# Side-chain substitutions in a minibinder against a Sorangium carrier domain

The target was a carrier domain-containing protein from Sorangium, shown here possibly only in part: MKVRTKADVWRCVLETVEELMEDLDQEPGELTPDLTLMGDLGIKSMDVIHLILLLKDRIGRSLTYKDVFGEEQQPPGDLSLAQLSDLVCRGLRITA

The starting design was a 68-residue minibinder: MSEKEKKIQIRMYKKLLESLLKKPKEKIEDAVNFAESFIEAGQAPEPFVALLIKQLIAKLKKKIKALN

Predicted starting complex, target first:
């Protein structure tokens, strides 16, 4: 599937999180935009790397760390699914 | 981290490593660059997890060297 819109990115995030959680032997409930990766979903920092690499493969486009998190990364703490989706959209320059 | 959580992270580390080792050299290099940036930015606060990420990087760099 080609990724062209914010909705496409959101769908990819959801599918990738579900794939990762299956590998963790976890059955997530409904995935909502406000759930956080570490606090709510229990994903550790290496799992965040894994998630992003799976996202890059599913999207089929290269994303550097700076593409996703930018130059001004003070450690922001935990990210929600909505925040991750927005960061990926920004890195891909997807506005619609 | 509990022993149960460590075992899960080791399993996830092995899955990620095995997947990446099958990829073309360029994708392995991309993964190394991402993981190094992640560590340098302080995004791995848990010492055990940071150790696994550093091991991942080291093994992928060895694979890149073997592919030259």
């Amino acid at each position: 599937m080609k990724v062209r819109t914010k909705a496409d990115v959101w769908r990819c995030v959801l599918e990738t999180v579900e794939e990762l959680m299956e590998d963790l032997d976890q059955e997530p409930g409904e995935l909502t935009p406000d759930l956080t990766l570490m606090g709510d979903l229990g994903i550790k920092s290496m799992d965040v790397i894994h998630l992003i690499l799976l996202l890059k493969d599913r999207i089929g486009r290269s994303l550097t760390y700076k593409d996703v998190f930018g130059e001004e990364q003070q450690p922001p703490g935990d990210l929600s699914l909505a925040q991750l989706s927005d960061l990926v959209c920004r890195g891909l320059r997807i506005t619609a | 981290m509990s022993e149960k959580e460590k075992k899960i992270q080791i399993r996830m580390y092995k899955k990620l490593l095995e997947s990446l080792l099958k990829k073309p050299k360029e994708k392995i290099e991309d993964a190394v660059n991402f993981a190094e940036s992640f560590i340098e930015a302080g995004q791995a606060p848990e010492p055990f997890v940071a150790l696994l990420i550093k091991q991942l990087i080291a093994k992928l760099k060895k694979k890149i060297k073997a592919l030259n």

The site combined a hydrophobic patch (target Met46, Ile49, Leu53 and Tyr65) with charged neighbors, including Asp23, Lys44, Lys56 and Asp57. All three binder helices reached it. Every structure and binding outcome here was computed, not measured.

Each variant was built on and compared with the reference, the best design so far. Substituted residues belong to the binder, and their contact partners to the target.

## 1. Phe34 to Asp

Phe34, in helix 2, packed against Ile49, Ile52, Thr64 and Tyr65. With Asp there, the binder's hold was predicted to loosen greatly. Asp34 gained a salt bridge to Lys56 and a hydrogen bond to the Tyr65 backbone, apparently poor compensation for the lost hydrophobic packing.

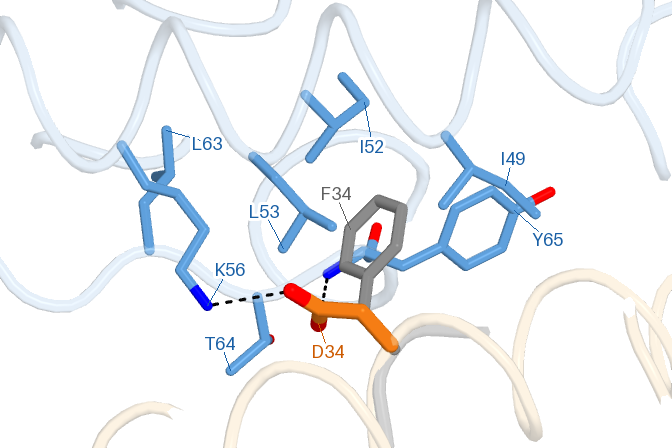
Phe34 to Asp, with the old side chain gray, the new one orange, and target residues including Ile49, Lys56 and Tyr65 blue. Dashes in these pictures mark polar contacts in a single prediction; only those that persist from model to model count as bonds in the text.

## 2. Arg11 to Leu, Leu16 to Ile, Gln43 to Ser

In helix 1, Arg11 bonded to Asp25 and the Asp23 backbone, and Leu16 touched His50; loop residue Gln43 hydrogen-bonded to Tyr65. For this binder, predicted association was disfavored relative to the reference. Leu11 found no steady partner, Ile16 added Met46, and Ser43 kept the hydrogen bond. No single cause could be assigned.

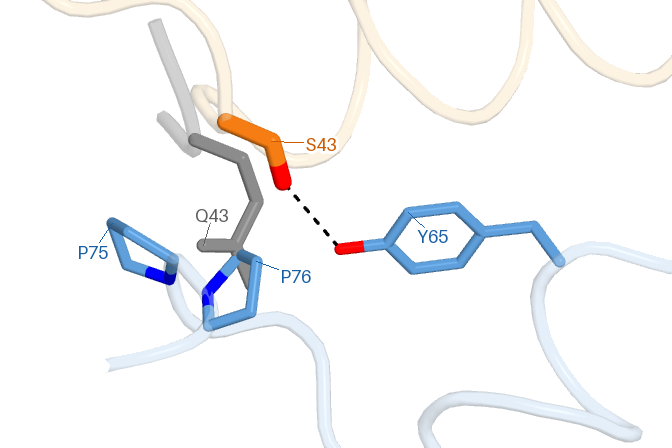
Gln43 to Ser, with target Tyr65, Pro75 and Pro76.

## 3. Arg11 to Tyr

This time Arg11, the salt-bridge partner of Asp25, changed alone. Predicted recognition roughly equaled that of the reference. Tyr11 only grazed Asp23, suggesting that the arginine's bonds were dispensable and probably did not explain the previous result.

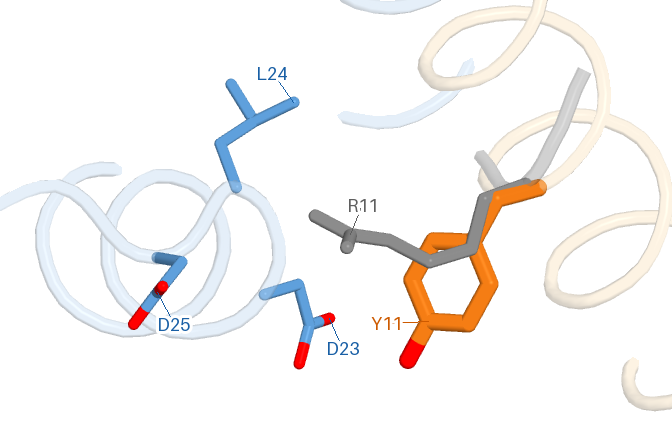
Arg11 to Tyr, with target Asp23, Leu24 and Asp25.

## 4. Phe38 to Tyr

Phe38, in helix 2, lay against Ser45, Val48, Ile49 and Tyr65. With Tyr present, the hold was expected to tighten, and this variant became the reference. Tyrosine adds only a hydroxyl and kept the same partners, so the contacts left the gain unexplained.

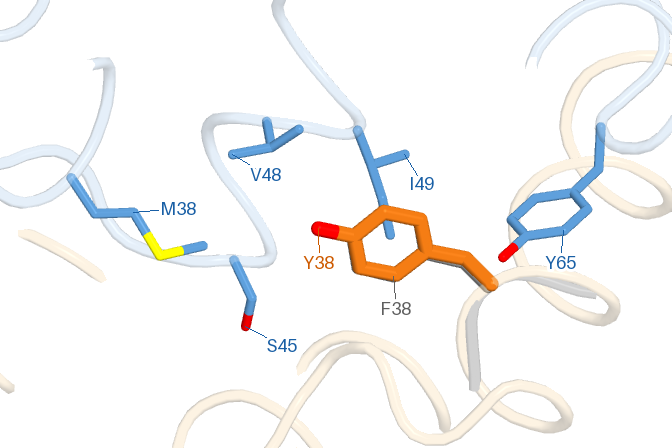
Phe38 to Tyr, with target Ser45, Val48, Ile49 and Tyr65.

## 5. Lys23 to Glu, Ser37 to Asn, Gln43 to Glu

Loop residue Lys23 paired with Asp57, Ser37 in helix 2 touched Tyr65, and Gln43 contacted Tyr65 and Pro76. Modelled association was on par with the reference, which was retained. The pose shifted: Glu23 paired with Lys56 but lay near the like-charged Asp57, Asn37 bonded to the Glu72 and Gln73 backbone, and Glu43 touched Pro75. Gains and losses may have canceled.

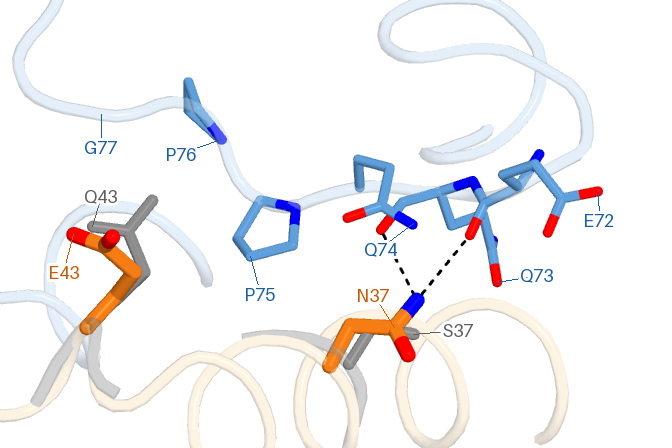
Gln43 to Glu and Ser37 to Asn near target Glu72, Gln73 and Pro75, with the old binder laid onto the new pose.

## 6. Ile8 to Trp, Phe34 to Trp, Gly42 to Leu

Ile8 in helix 1 and Gly42 in the loop grazed Leu24 and Pro76, respectively, while Phe34 packed on Ile52, Thr64 and Tyr65. Predicted recognition was far poorer than in the reference. Trp34 reached more widely, including Leu63 and Phe69, and Leu42 skimmed Pro75. Trp8 hydrogen-bonded to Asp47, while binder Gln9 lost that bond. The added bulk may have crowded the interface.

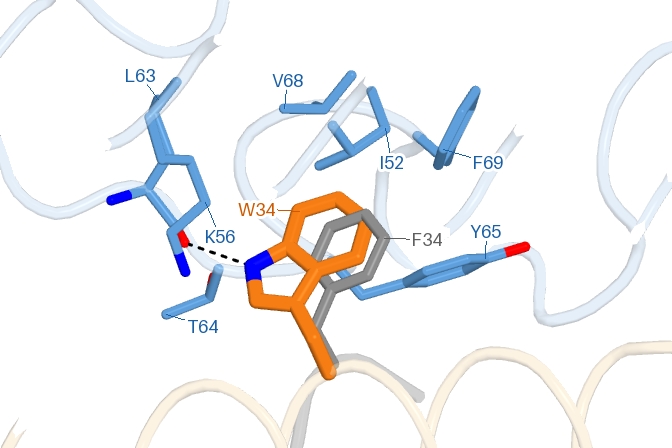
Phe34 to Trp, with target Ile52, Leu63, Tyr65 and Phe69.

## 7. Gln43 to Glu

Gln43, which hydrogen-bonded to Tyr65 and touched Pro76, now changed alone. With Glu there, the hold was predicted to loosen sharply. Glu43 kept those contacts and added Pro75, so no lost contact explained the drop. Its charge may have been unwelcome against these rings, a cost perhaps eased by the shifted pose of variant 5.

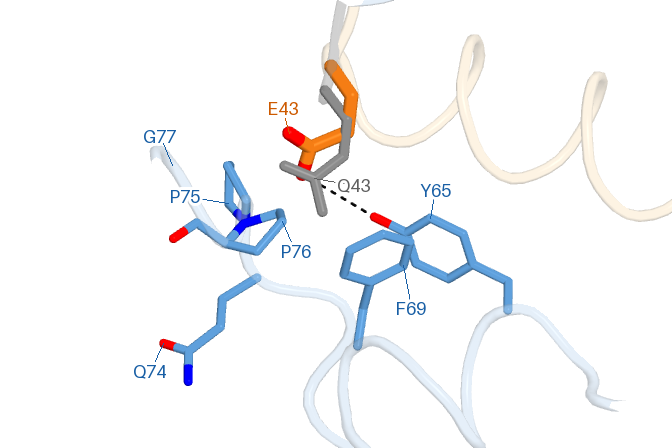
Gln43 to Glu, with target Tyr65, Pro75 and Pro76.

## 8. Lys27 to Arg, Glu40 to Gln, Ala41 to Asp

Along helix 2, Lys27 paired with Asp57, Glu40 had no steady partner, and Ala41 touched Tyr65. Computed association was strongly disfavored relative to the reference. Arg27 kept the salt bridge and Gln40 stayed free. Asp41 placed a charge against Tyr65 and Gln73, a plausible but unisolated cause, and binder Gln43 lost its hydrogen bond.

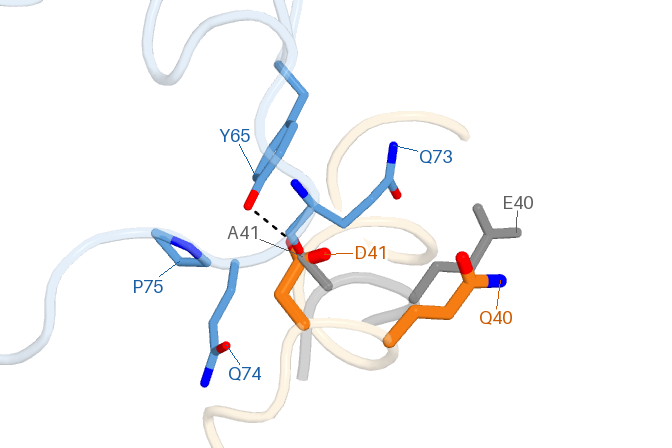
Ala41 to Asp and Glu40 to Gln, with target Tyr65 and Gln73.

## 9. Tyr13 to Phe, Glu46 to Lys, Leu52 to Pro

Tyr13 in helix 1 and Leu52 in helix 3 both touched Met46, and loop residue Glu46 hydrogen-bonded to Ser45. Predicted recognition was much poorer than in the reference. In a shifted pose, Phe13 retained Met46, Lys46 grazed Gln74, and Pro52 lost steady contact. Proline disrupts helices and may have contributed.

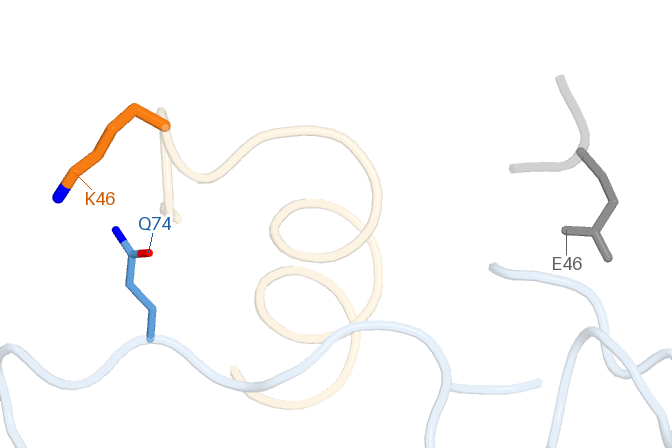
Glu46 to Lys near target Gln74, with the old binder laid onto the new pose.

## 10. Lys23 to Glu, Tyr38 to Leu, Gln43 to Glu

Lys23 paired with Asp57, Tyr38 lay against Ser45, Val48, Ile49 and Tyr65, and Gln43 bonded to Tyr65. With all three substitutions, the hold was predicted to tighten, making this the new reference. The pose shifted, with Glu23 pairing with Lys56, Leu38 packing on Ser45, Ile49 and Pro75, and Glu43 forming a backbone hydrogen bond with Ser45. Variant 5 shared both glutamates without a gain, hinting that the smaller Leu38 suited this arrangement, though it was never tested alone.

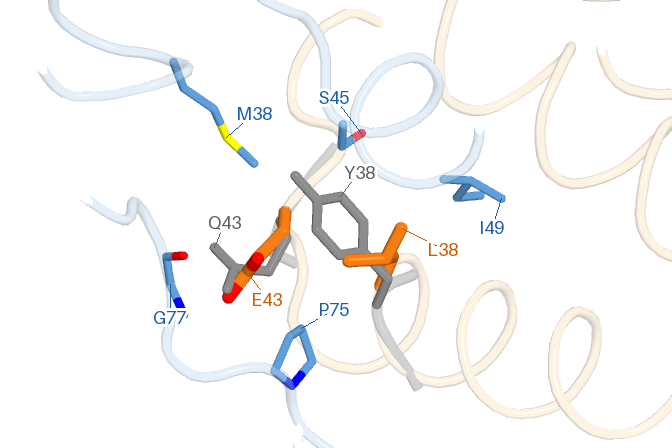
Tyr38 to Leu and Gln43 to Glu near target Ser45, Ile49 and Pro75, with the old binder laid onto the new pose.

## 11. Glu23 to Phe, Ala35 to Gln, Leu52 to Lys

Glu23 paired with Lys56, Ala35 in helix 2 grazed Ile49, and Leu52 touched Met46. Predicted association was heavily disfavored relative to the reference. No reliable binding arrangement emerged. Losing a salt bridge or placing polar groups beside hydrophobic ones could have been responsible.

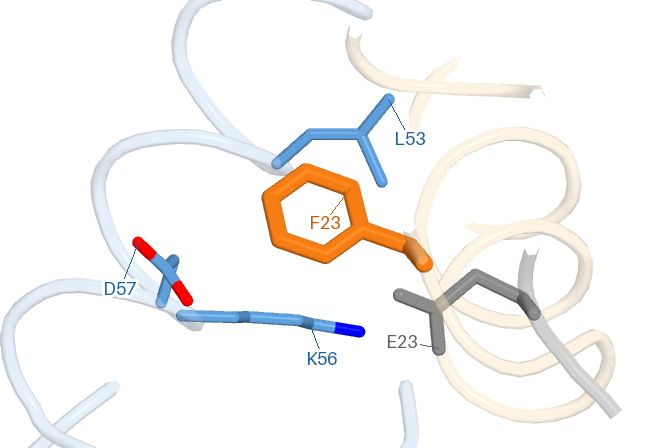
Glu23 to Phe, with target Leu53, Lys56 and Asp57.

## 12. Ala41 to Ser

Ala41 now rested against Gln74. In the Ser variant, modelled recognition about matched that of the reference, which stood. Ser41 only brushed Pro75, suggesting that either small, uncharged residue sufficed here.

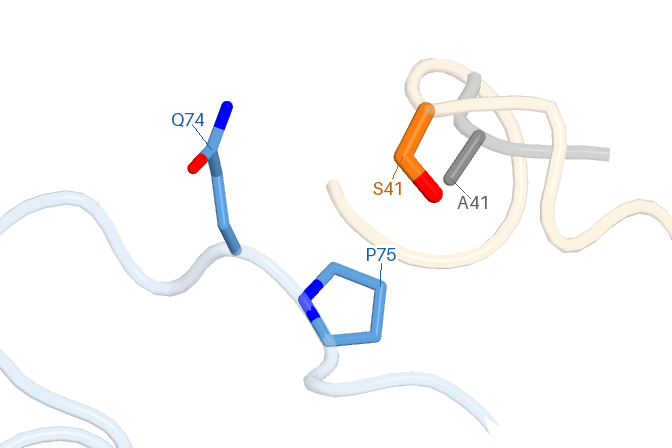
Ala41 to Ser, with target Gln74 and Pro75.

## 13. Tyr13 to Thr, Glu43 to Phe, Ile53 to His

Tyr13 and Ile53, the latter in helix 3, both touched Met46, while Glu43 bonded to Ser45. With these substitutions, the hold was expected to loosen greatly. Thr13 grazed His50, Phe43 met Val48 and Pro75, and His53 moved to Ile49. Binder Gln9 also left Met46, so uncovering that methionine was a likely contributor.

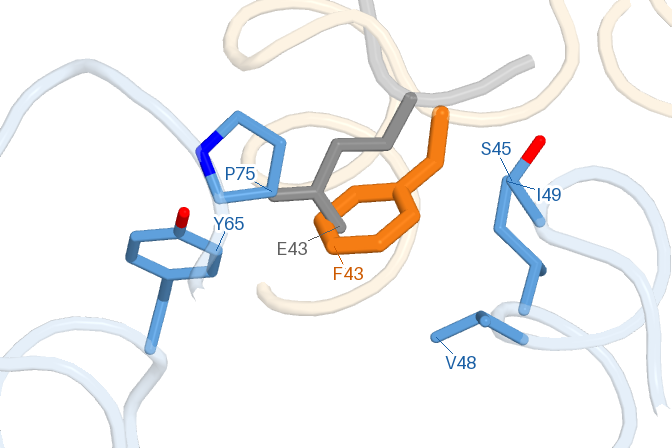
Glu43 to Phe near target Ser45, Val48 and Pro75, with the old binder laid onto the new pose.

## 14. Lys15 to Ile

Lys15, in helix 1, formed a salt bridge with Asp23. For the binder carrying Ile, predicted association was level with the reference, which was kept. Ile15 packed on His50 instead, perhaps offsetting a salt bridge of modest value.

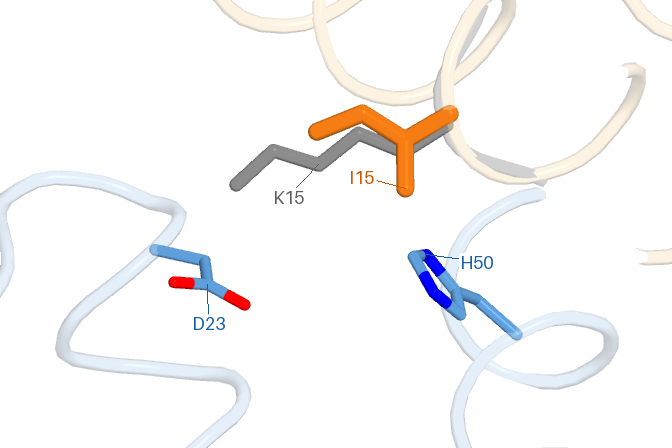
Lys15 to Ile, with target Asp23 and His50.

## 15. Ala35 to Phe

Ala35 made only glancing contact with Ile49. In the Phe variant, computed recognition was far poorer than in the reference. Phe35 packed on Ile49 and Leu53, but in a different pose, suggesting that the previous arrangement had no room for the ring.

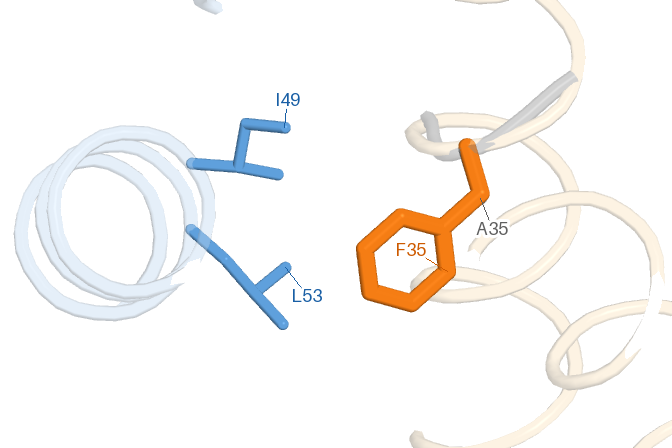
Ala35 to Phe near target Ile49 and Leu53, with the old binder laid onto the new pose.

## 16. Phe34 to Leu

Phe34 now lay among Ile49, Tyr65, Phe69 and Pro75. With Leu present, the hold was predicted to loosen. Leu34 kept all but Pro75, while binder Lys27 lost Thr64 and binder Asp30 lost its bond to the Lys66 backbone. The smaller side chain probably filled this aromatic pocket less well.

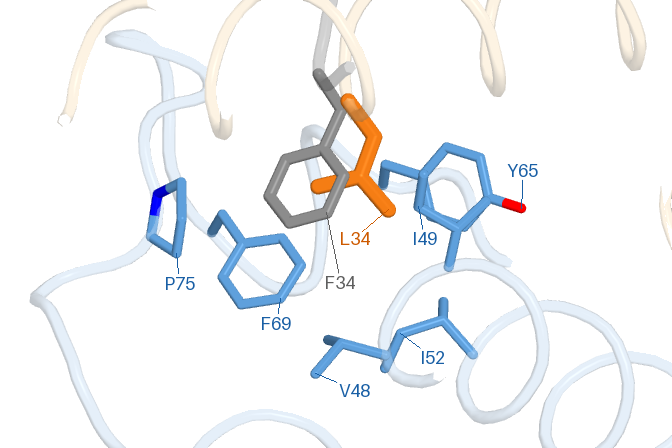
Phe34 to Leu, with target Ile49, Tyr65, Phe69 and Pro75.

## 17. Gln9 to Trp, Ser19 to Val, Asp30 to Ile

In helix 1, Gln9 bonded to Asp47 and touched Lys44 and Met46, while Ser19 grazed Leu53. Asp30, in helix 2, bonded to the Tyr65 and Lys66 backbone. Predicted association was strongly disfavored relative to the reference. The binder could not be placed with confidence, possibly because polar anchors on both helices were removed together.

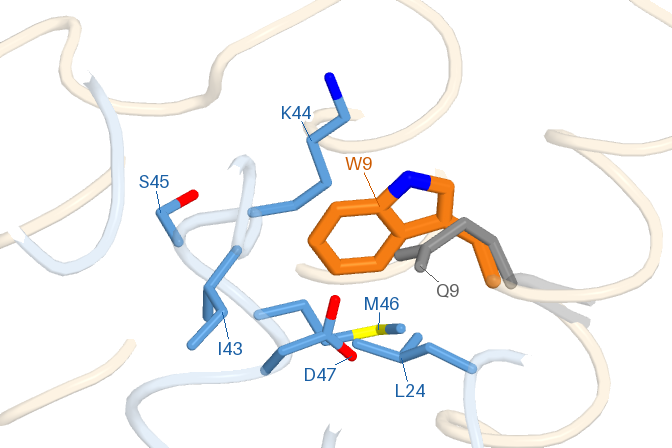
Gln9 to Trp near target Lys44, Met46 and Asp47, with the variant laid onto the earlier design's pose.

## The final design and the target's preferences

Variant 10 was the best overall, carrying Glu23, Leu38 and Glu43. It had a confidently modelled interface and was predicted to bind far better than the starting design.

Its sequence was: MSEKEKKIQIRMYKKLLESLLKEPKEKIEDAVNFAESLIEAGEAPEPFVALLIKQLIAKLKKKIKALN

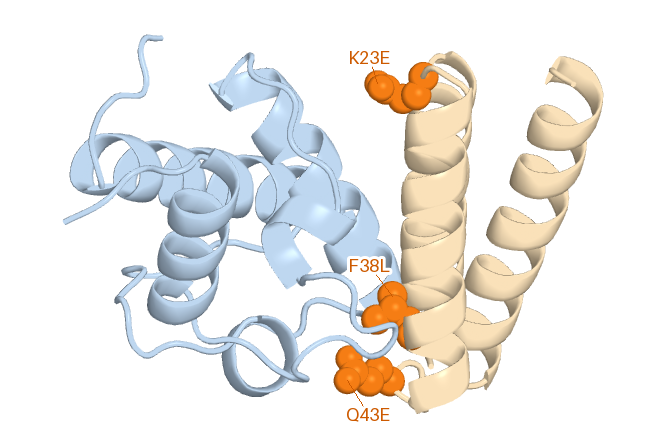
The final complex, with the target pale blue, the binder pale orange, and side chains differing from the start as orange spheres.

The predictions favored a closely fitted hydrophobic core. Binder position 34 did best with phenylalanine, which sat among target Ile49, Tyr65, Phe69 and Pro75, and position 35 with the small alanine. Leucine at 38 was favored as a set with Glu23, facing target Lys56, and Glu43, beside target Ser45. Binder Tyr13, Leu52 and Ile53 covered target Met46, while binder Gln9 and Asp30 supplied hydrogen bonds. These appeared worth keeping, although they were changed only in combinations.

Binder positions 11 and 15 tolerated losing their salt bridges, and 41 accepted serine. The predictions argued against a charged or smaller residue at 34, bulk at 35, and Glu43 without its accompanying substitutions. Less certainly, they discouraged aspartate at 41 and proline in helix 3.